The site on cellular retinoic acid-binding protein 2 from Mytilus poses a mixed chemical problem. Leucine, valine and phenylalanine side chains lie among asparagines, glutamates and exposed backbone, so a binder has to cover greasy surface without stranding the polar groups beside it. The binder here is a 116-residue nanobody. All structures are computed, and every effect on binding is a prediction drawn from them, not a measurement.

Target sequence: MALDEIKAQICGKWKLDRSENFDDFLKELGLNVVFRKMAESAKPVVEFTIEDNTIKMISKVSFFNQVINIKLDGEYQQSFEGTEMNCNSKWENNKLITEANPIDGKGKTQKFQRERVNDELVQTMWVGDVVCVRTFKPTD

Starting nanobody: QLQLVESGGGLVQAGGSMRLSCAASGTISNYVIGWHRQAPGKQRELVAHILGSATYADDSVKGRFTISRDNTKNTVYLQMNSLKVEDTAVYYCAAIDVYGDPSLYWGQGTQVTVSS

This is the structural model for those sequences.
Amino acid sequence: MALDEIKAQICGKWKLDRSENFDDFLKELGLNVVFRKMAESAKPVVEFTIEDNTIKMISKVSFFNQVINIKLDGEYQQSFEGTEMNCNSKWENNKLITEANPIDGKGKTQKFQRERVNDELVQTMWVGDVVCVRTFKPTD
Amino acid sequence: QLQLVESGGGLVQAGGSMRLSCAASGTISNYVIGWHRQAPGKQRELVAHILGSATYADDSVKGRFTISRDNTKNTVYLQMNSLKVEDTAVYYCAAIDVYGDPSLYWGQGTQVTVSS
């Protein structure tokens, strides 16, 4: 049920079209100016597929390639901007929601939400009081 | 200041394999750590780097070289397979802090020589 809905709504290839508050989000995470400029200049392509009842997210940017295996039924780990995170994900009200907590106690809790809105993938990210929105369009 | 020590270099025949290690004096989780190489008469070039689980490898080594890390040992590895004579170079480990001063830290280098 959830995986079928995710396949229909989220899966596919998506290219970043626009961002709101991304520099503020990166500043709140504490990234230095060199890495903030790198991240702001990037136009990632993200692909979601489903393999063995796991959601596989492949993110390709000019400086890094990353694969994340998202699980709906338990904790999994991911690395975000060098920080190792324990993650929990759920599918609720047509939104793929992830809460990420730093493993080593350094850094801040982050929340991610992904939703298909009018044929765009809208990714909302929270850290502290900062809300960032990154919107992706379908791509080949 | 983070200190980096390379090891594992040496002489290897073409088609062979070699593993380089970069041991850091402290925690590496918040650093981009990478391998660069400098062949005789050429400029130093990025080979591969890693930040968390995200990796990059230059097109010239993609599919042959794999970068990895062990945070419990504060060590980054470069597994080099299917080595070619043109891979002959001094290999340097480098690190840059994602959160701190973006100055680059360099190891002393380790020689890799691939013979035909």

Numbering runs sequentially along each chain and follows no antibody scheme. At the start, the nanobody's CDR2 lies along target residues Phe63 to Gln66, while CDR3 meets the stretch from Gly30 to Phe35 and reaches Glu81 and Thr83. Each design makes one or two swaps in the baseline, meaning the best nanobody so far.

The first design carries Ser29His in CDR1, where the serine only grazes target Gly82. Predicted binding is weaker. The model cannot place this variant with confidence, and so faint an original contact does little to explain the loss.

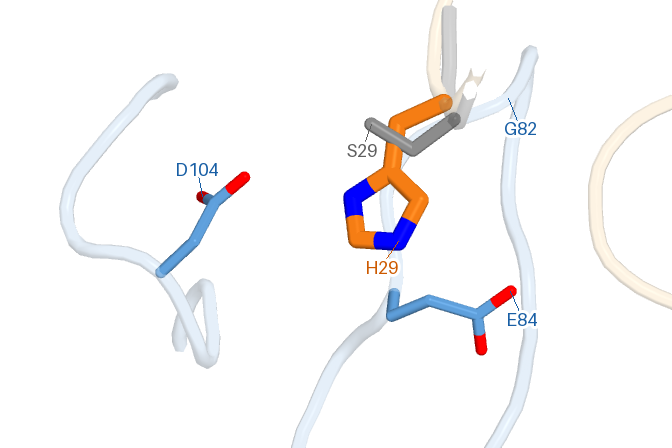
Ser29His is laid onto the baseline pose near target Gly82, Glu84 and Asp104, with the old side chain gray, the new one orange and target residues blue. In every panel, a dashed line is a polar contact in that particular model; a bond that most other predictions lack is treated as absent in the text.

Pro102Leu replaces a CDR3 proline that rests against target Val34. By the model, this design is less likely to bind. No reliable pose emerges, but since leucine is also hydrophobic, the proline's compact shape or its restraint on the loop may be what matters.

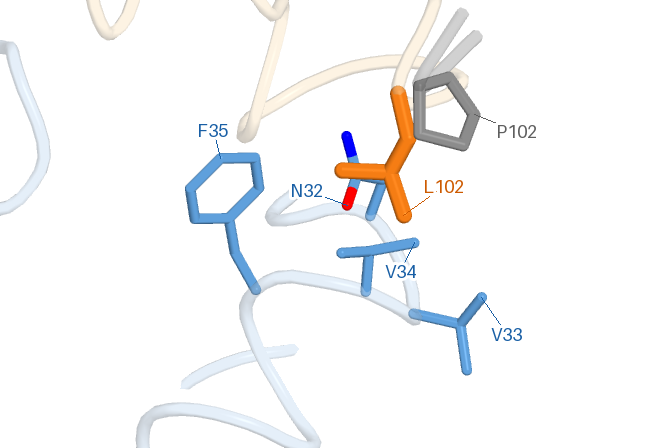
Pro102Leu is overlaid on the baseline pose beside target Asn32, Val33, Val34 and Phe35.

Tyr99Asn changes a CDR3 residue that lies over target Gly30 and Leu31 and hydrogen-bonds to Thr83 and the Glu81 backbone. The swap weakens predicted binding. Its new contacts are uncertain, though asparagine is probably too short to cover the same surface.

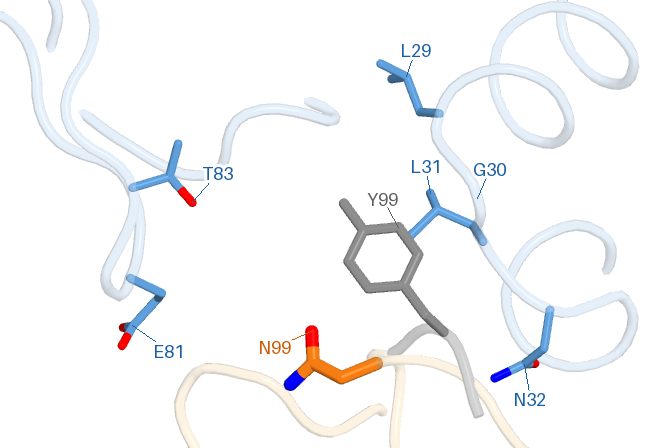
Tyr99Asn is shown with target Leu29 to Asn32, Glu81 and Thr83.

In CDR1, Val32Gly acts on a side chain that touches target Phe35 and Phe64. The model rates the result less likely to bind and gives no dependable pose. Glycine presumably leaves a gap where valine met the two aromatic rings.

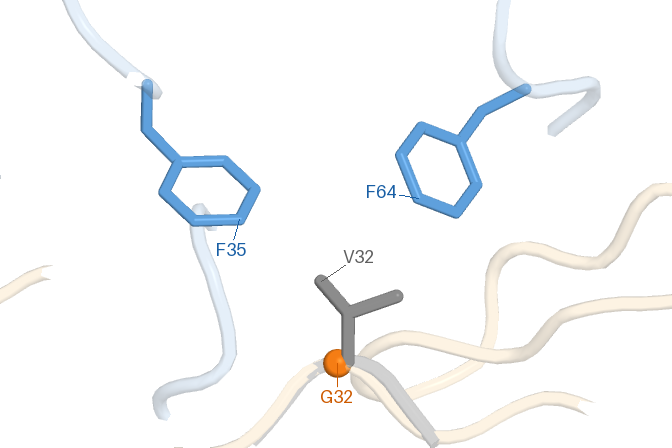
Val32Gly is superimposed on the baseline pose with target Phe35 and Phe64.

Asn30Asp/Val98Ile alters two loops. Asn30 in CDR1 brushes target Gly82 and Thr83, while Val98 in CDR3 sits against target Leu31 and Phe35 and hydrogen-bonds through its backbone to Asn32. Predicted binding is weaker for the pair, and the pose is unresolved. A negative charge near target Glu81 could be responsible, as could the extra bulk at position 98, but the two cannot be separated.

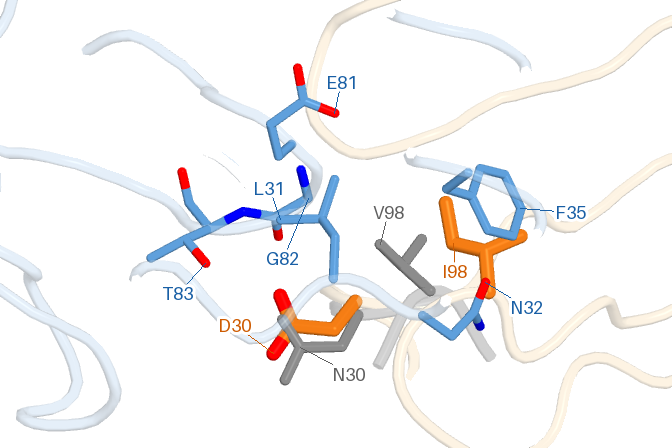
Asn30Asp/Val98Ile is laid onto the baseline pose among target Leu31, Asn32, Phe35 and Glu81 to Thr83.

Val98Leu changes only the valine that meets target Leu31, Asn32 and Phe35. This nanobody is less likely to bind, by the model. There is no trustworthy pose to inspect, but leucine keeps the hydrophobic character, which suggests that size and branching count here.

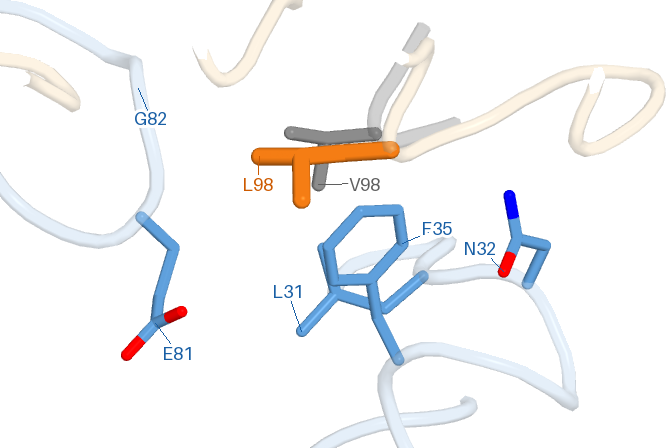
Val98Leu appears with target Leu31, Asn32, Phe35, Glu81 and Gly82.

Tyr56Arg/Asp97Pro replaces a CDR2 tyrosine that leans on target Phe63 and a CDR3 aspartate whose backbone hydrogen-bonds to target Asn32. Predicted binding is stronger, and this design becomes the baseline. Arg56 keeps the Phe63 contact, adds one with target Ser62 and hydrogen-bonds to that serine's backbone. Pro97 retains the bond to Asn32, and binder Leu51 takes over from Ile96 in touching target Phe35. The gain may come from arginine's added bond, from proline stiffening CDR3, or from both.

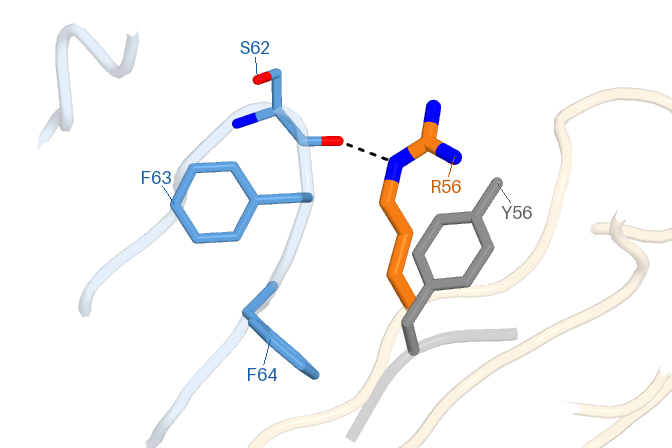
Tyr56Arg is shown beside target Ser62, Phe63 and Phe64.

Next comes Thr55Arg/Tyr99Trp. Thr55 in CDR2 pairs backbone to backbone with target Asn65, and Tyr99 spans target Gly30, Leu31, Glu81 and Thr83. The model finds this design far less likely to bind and cannot settle its position. Threonine may suit the strand-like pairing better, or tryptophan may be too broad for its space, but neither swap is tested alone.

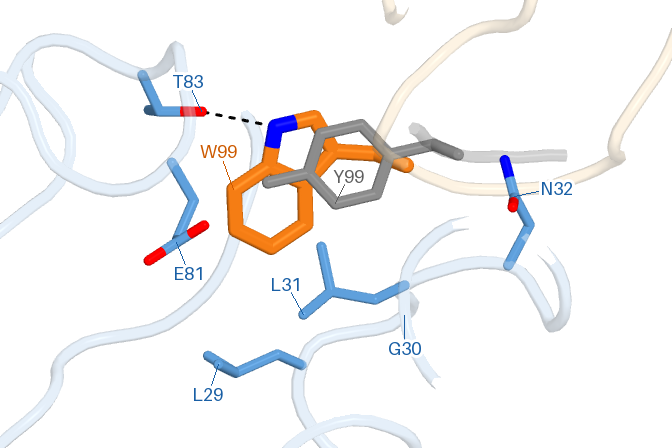
Tyr99Trp is drawn with target Leu29 to Asn32, Glu81 and Thr83.

Ser29Gly removes the CDR1 side chain at the fringe of target Gly82. Predicted binding is essentially unchanged, so the baseline keeps its serine. Glycine makes the same glancing contact, which implies that the hydroxyl adds little and that histidine's earlier cost may have come from its bulk.

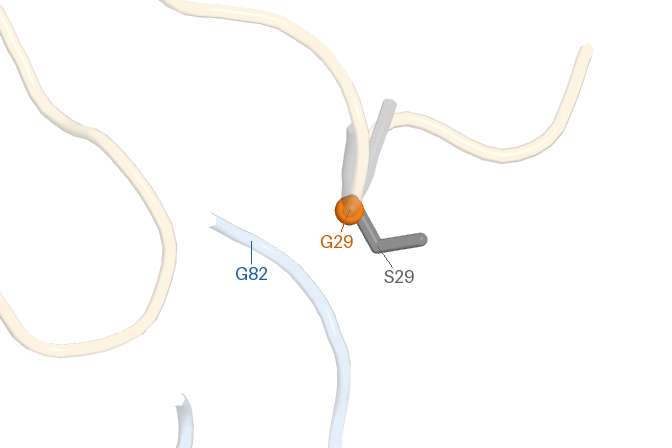
Ser29Gly is shown next to target Gly82.

Pro97Ser exchanges the CDR3 proline whose backbone bonds to target Asn32. Predicted binding becomes much weaker, with no well-defined complex. Serine could offer the same backbone carbonyl, so the likelier loss is the ring's restraint on loop shape.

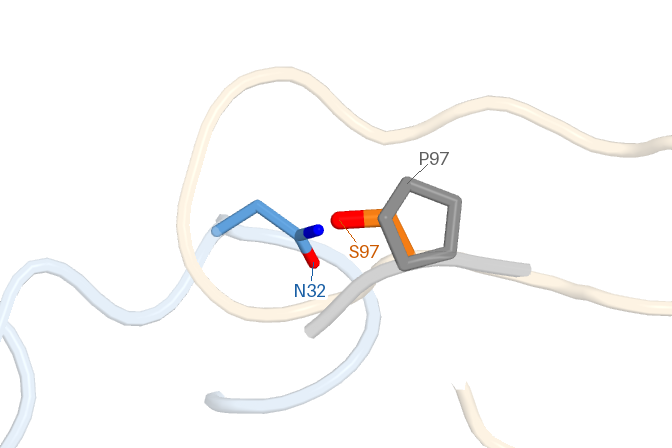
Pro97Ser is overlaid on the baseline pose near target Asn32.

Asn30Leu/Pro97Gln combines a swap at the asparagine that skims target Glu81, Gly82 and Thr83 with another at the proline bonded to target Asn32. By the model, the design is far less likely to bind. Its contacts cannot be read reliably. Losing the proline could be enough, given the serine result, so the leucine's effect is unknown.

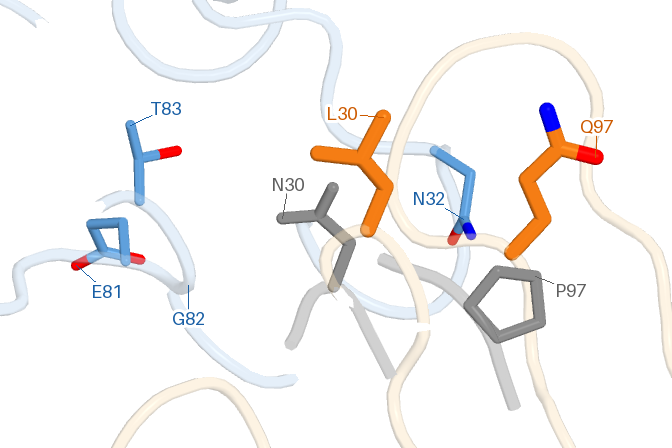
Asn30Leu/Pro97Gln appears with target Asn32, Glu81, Gly82 and Thr83.

Gly100Leu adds a side chain to another CDR3 residue that hydrogen-bonds to target Asn32 through its backbone. The result is much weaker predicted binding and an uncertain pose. The loop may need backbone angles that favor glycine, or there may be no room for leucine.

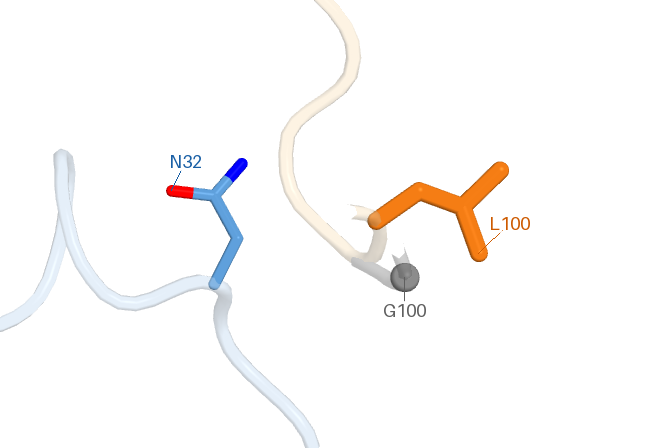
Gly100Leu is shown beside target Asn32.

Val98Ser puts a small polar residue in place of the valine lying against target Leu31 and Phe35. This design is far less likely to bind, according to the model, which offers no firm placement. Serine probably gives up the hydrophobic contact. Together with the leucine result, that points to a need for a compact nonpolar side chain.

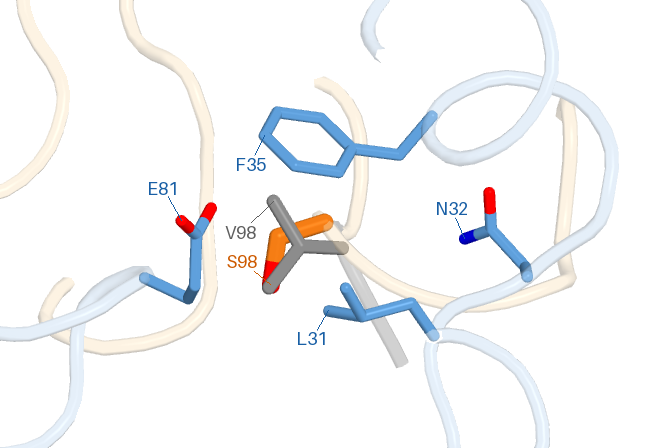
Val98Ser is superimposed on the baseline pose with target Leu31, Asn32, Phe35 and Glu81.

Tyr99Phe removes the hydroxyl from the tyrosine that covers target Gly30 and Leu31 and bonds to Thr83 and the Glu81 backbone. Predicted binding is stronger, and Phe99 joins the baseline. The ring still covers Gly30 and Leu31, although both hydrogen bonds are gone. Binder Asn30 now bonds to the Glu81 backbone, and Ile96 replaces Leu51 against target Phe35. Asn30 may be compensating for the hydroxyl, but the contacts do not fully explain a net gain.

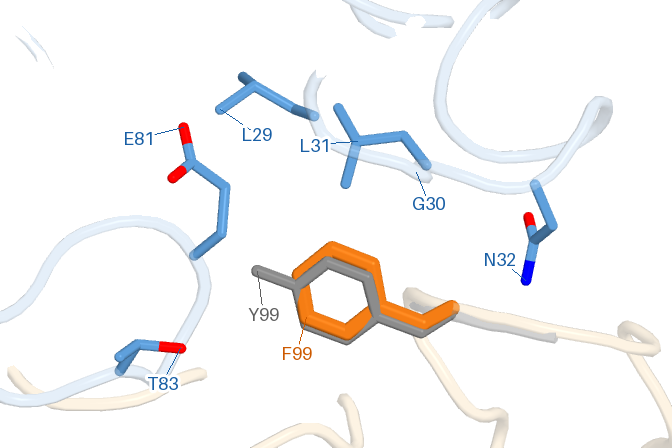
Tyr99Phe is drawn among target Leu29 to Asn32, Glu81 and Thr83.

Pro97Glu places an acid where the proline's backbone meets target Asn32. The model makes this design much less likely to bind and leaves its pose in doubt. Neutral serine was also costly here, so loss of the ring is a simpler explanation than charge.

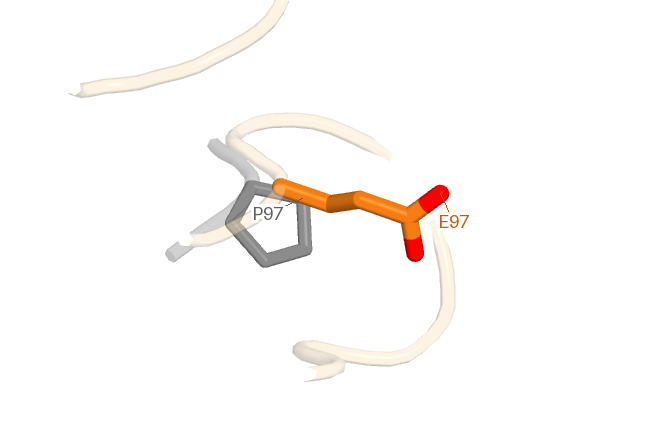
Pro97Glu is shown with no target residue close enough to be drawn.

His49Trp enlarges a CDR2 residue that hydrogen-bonds to the backbone of target Phe63 and presses against Phe64. Predicted binding is far weaker. No convincing pose is available, but the larger indole plausibly cannot fit against Phe64 while keeping that bond.

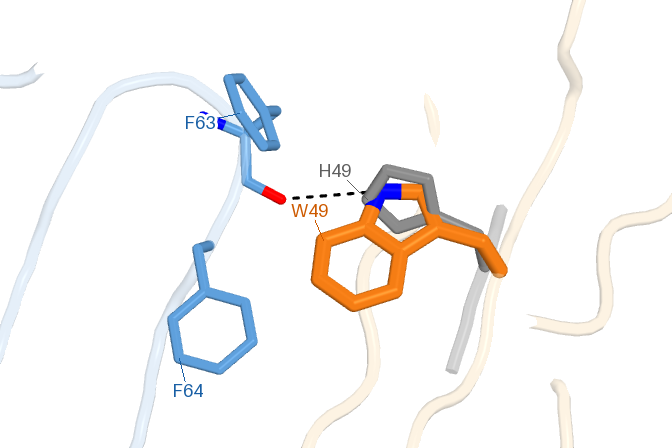
His49Trp appears beside target Phe63 and Phe64.

Arg56His replaces the arginine that lies along target Ser62 and Phe63 and bonds to the Ser62 backbone. The design is far less likely to bind, by the model, and its geometry is unclear. Histidine probably lacks the reach to make both contacts, and the result suggests that Arg56 matters in its own right.

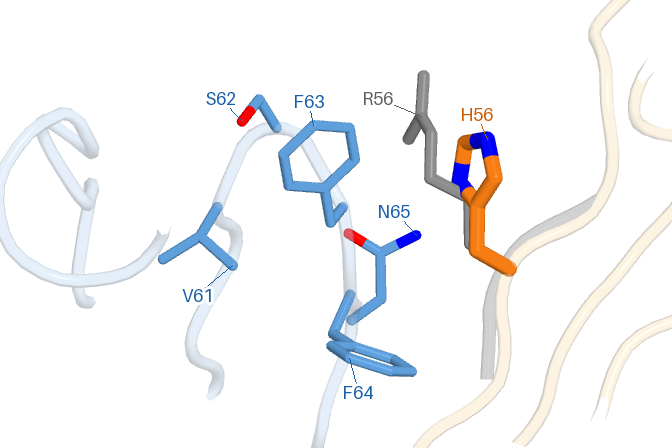
Arg56His is laid onto the baseline pose along target Val61 to Asn65.

Phe99Arg trades the ring covering target Gly30 and Leu31 for a long, positively charged side chain. Predicted binding is stronger, and the swap is carried forward. Arg99 keeps both contacts and hydrogen-bonds to target Thr83 and the backbones of Leu29 and Glu81. Elsewhere, binder Leu51 regains target Phe35 and framework Arg69 forms a salt bridge with target Glu84, while binder Asn30 loses hydrogen bonds to target Glu81, Gly82 and Thr83. Arginine's hydrocarbon stem likely does the ring's job while its tip satisfies oxygens on both target loops.

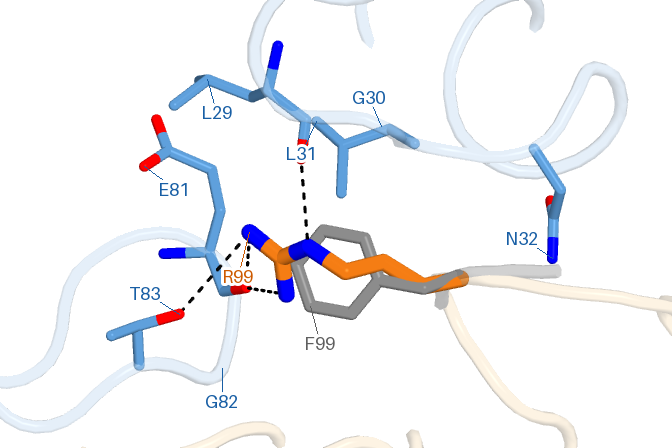
Phe99Arg is shown with target Leu29 to Asn32 and Glu81 to Thr83.

The best design overall is Tyr56Arg/Asp97Pro/Tyr99Arg. Its predicted binding is far stronger than that of the starting nanobody, though the model is only moderately confident of its interface.

Final nanobody: QLQLVESGGGLVQAGGSMRLSCAASGTISNYVIGWHRQAPGKQRELVAHILGSATRADDSVKGRFTISRDNTKNTVYLQMNSLKVEDTAVYYCAAIPVRGDPSLYWGQGTQVTVSS

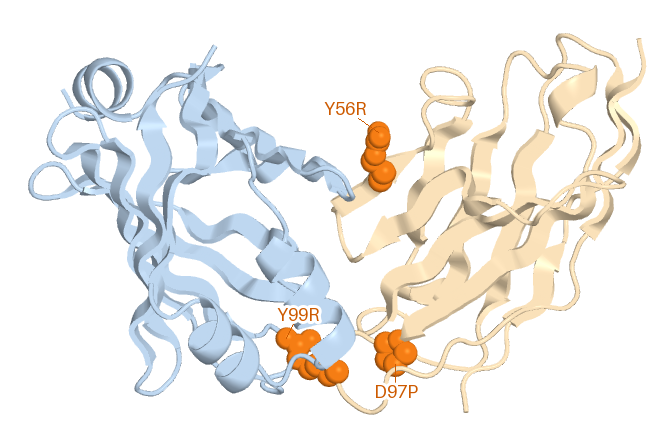
The whole final complex shows the target in pale blue and the nanobody in pale orange, with the Tyr56Arg/Asp97Pro/Tyr99Arg side chains as orange spheres.

The predictions favor a binder whose CDR3 holds target Asn32 through backbone hydrogen bonds while covering the hydrophobic residues around it. That calls for proline at 97, apparently to set the loop, a compact valine at 98 against target Leu31 and Phe35, glycine at 100, and proline at 102 against target Val34. Position 99 seems to need enough length to cover target Gly30 and Leu31. Tyrosine and phenylalanine both do so, but arginine, which also reaches the Leu29 and Glu81 backbones, fares best.

Along target Ser62 to Gln66, the model favors histidine at 49, valine at 32 against Phe64, and a long hydrogen-bond donor, arginine, at 56. The binder's Leu51, Ser53, Ala54 and Thr55 complete this face, and its Arg69 and Asn71 meet target Glu84, though none of these is varied alone. The predictions argue against added bulk at 29, 49, 98 or 100, against shrinking 32, 56, 98 or 99 to side chains too short for their contacts, and against replacing either CDR3 proline.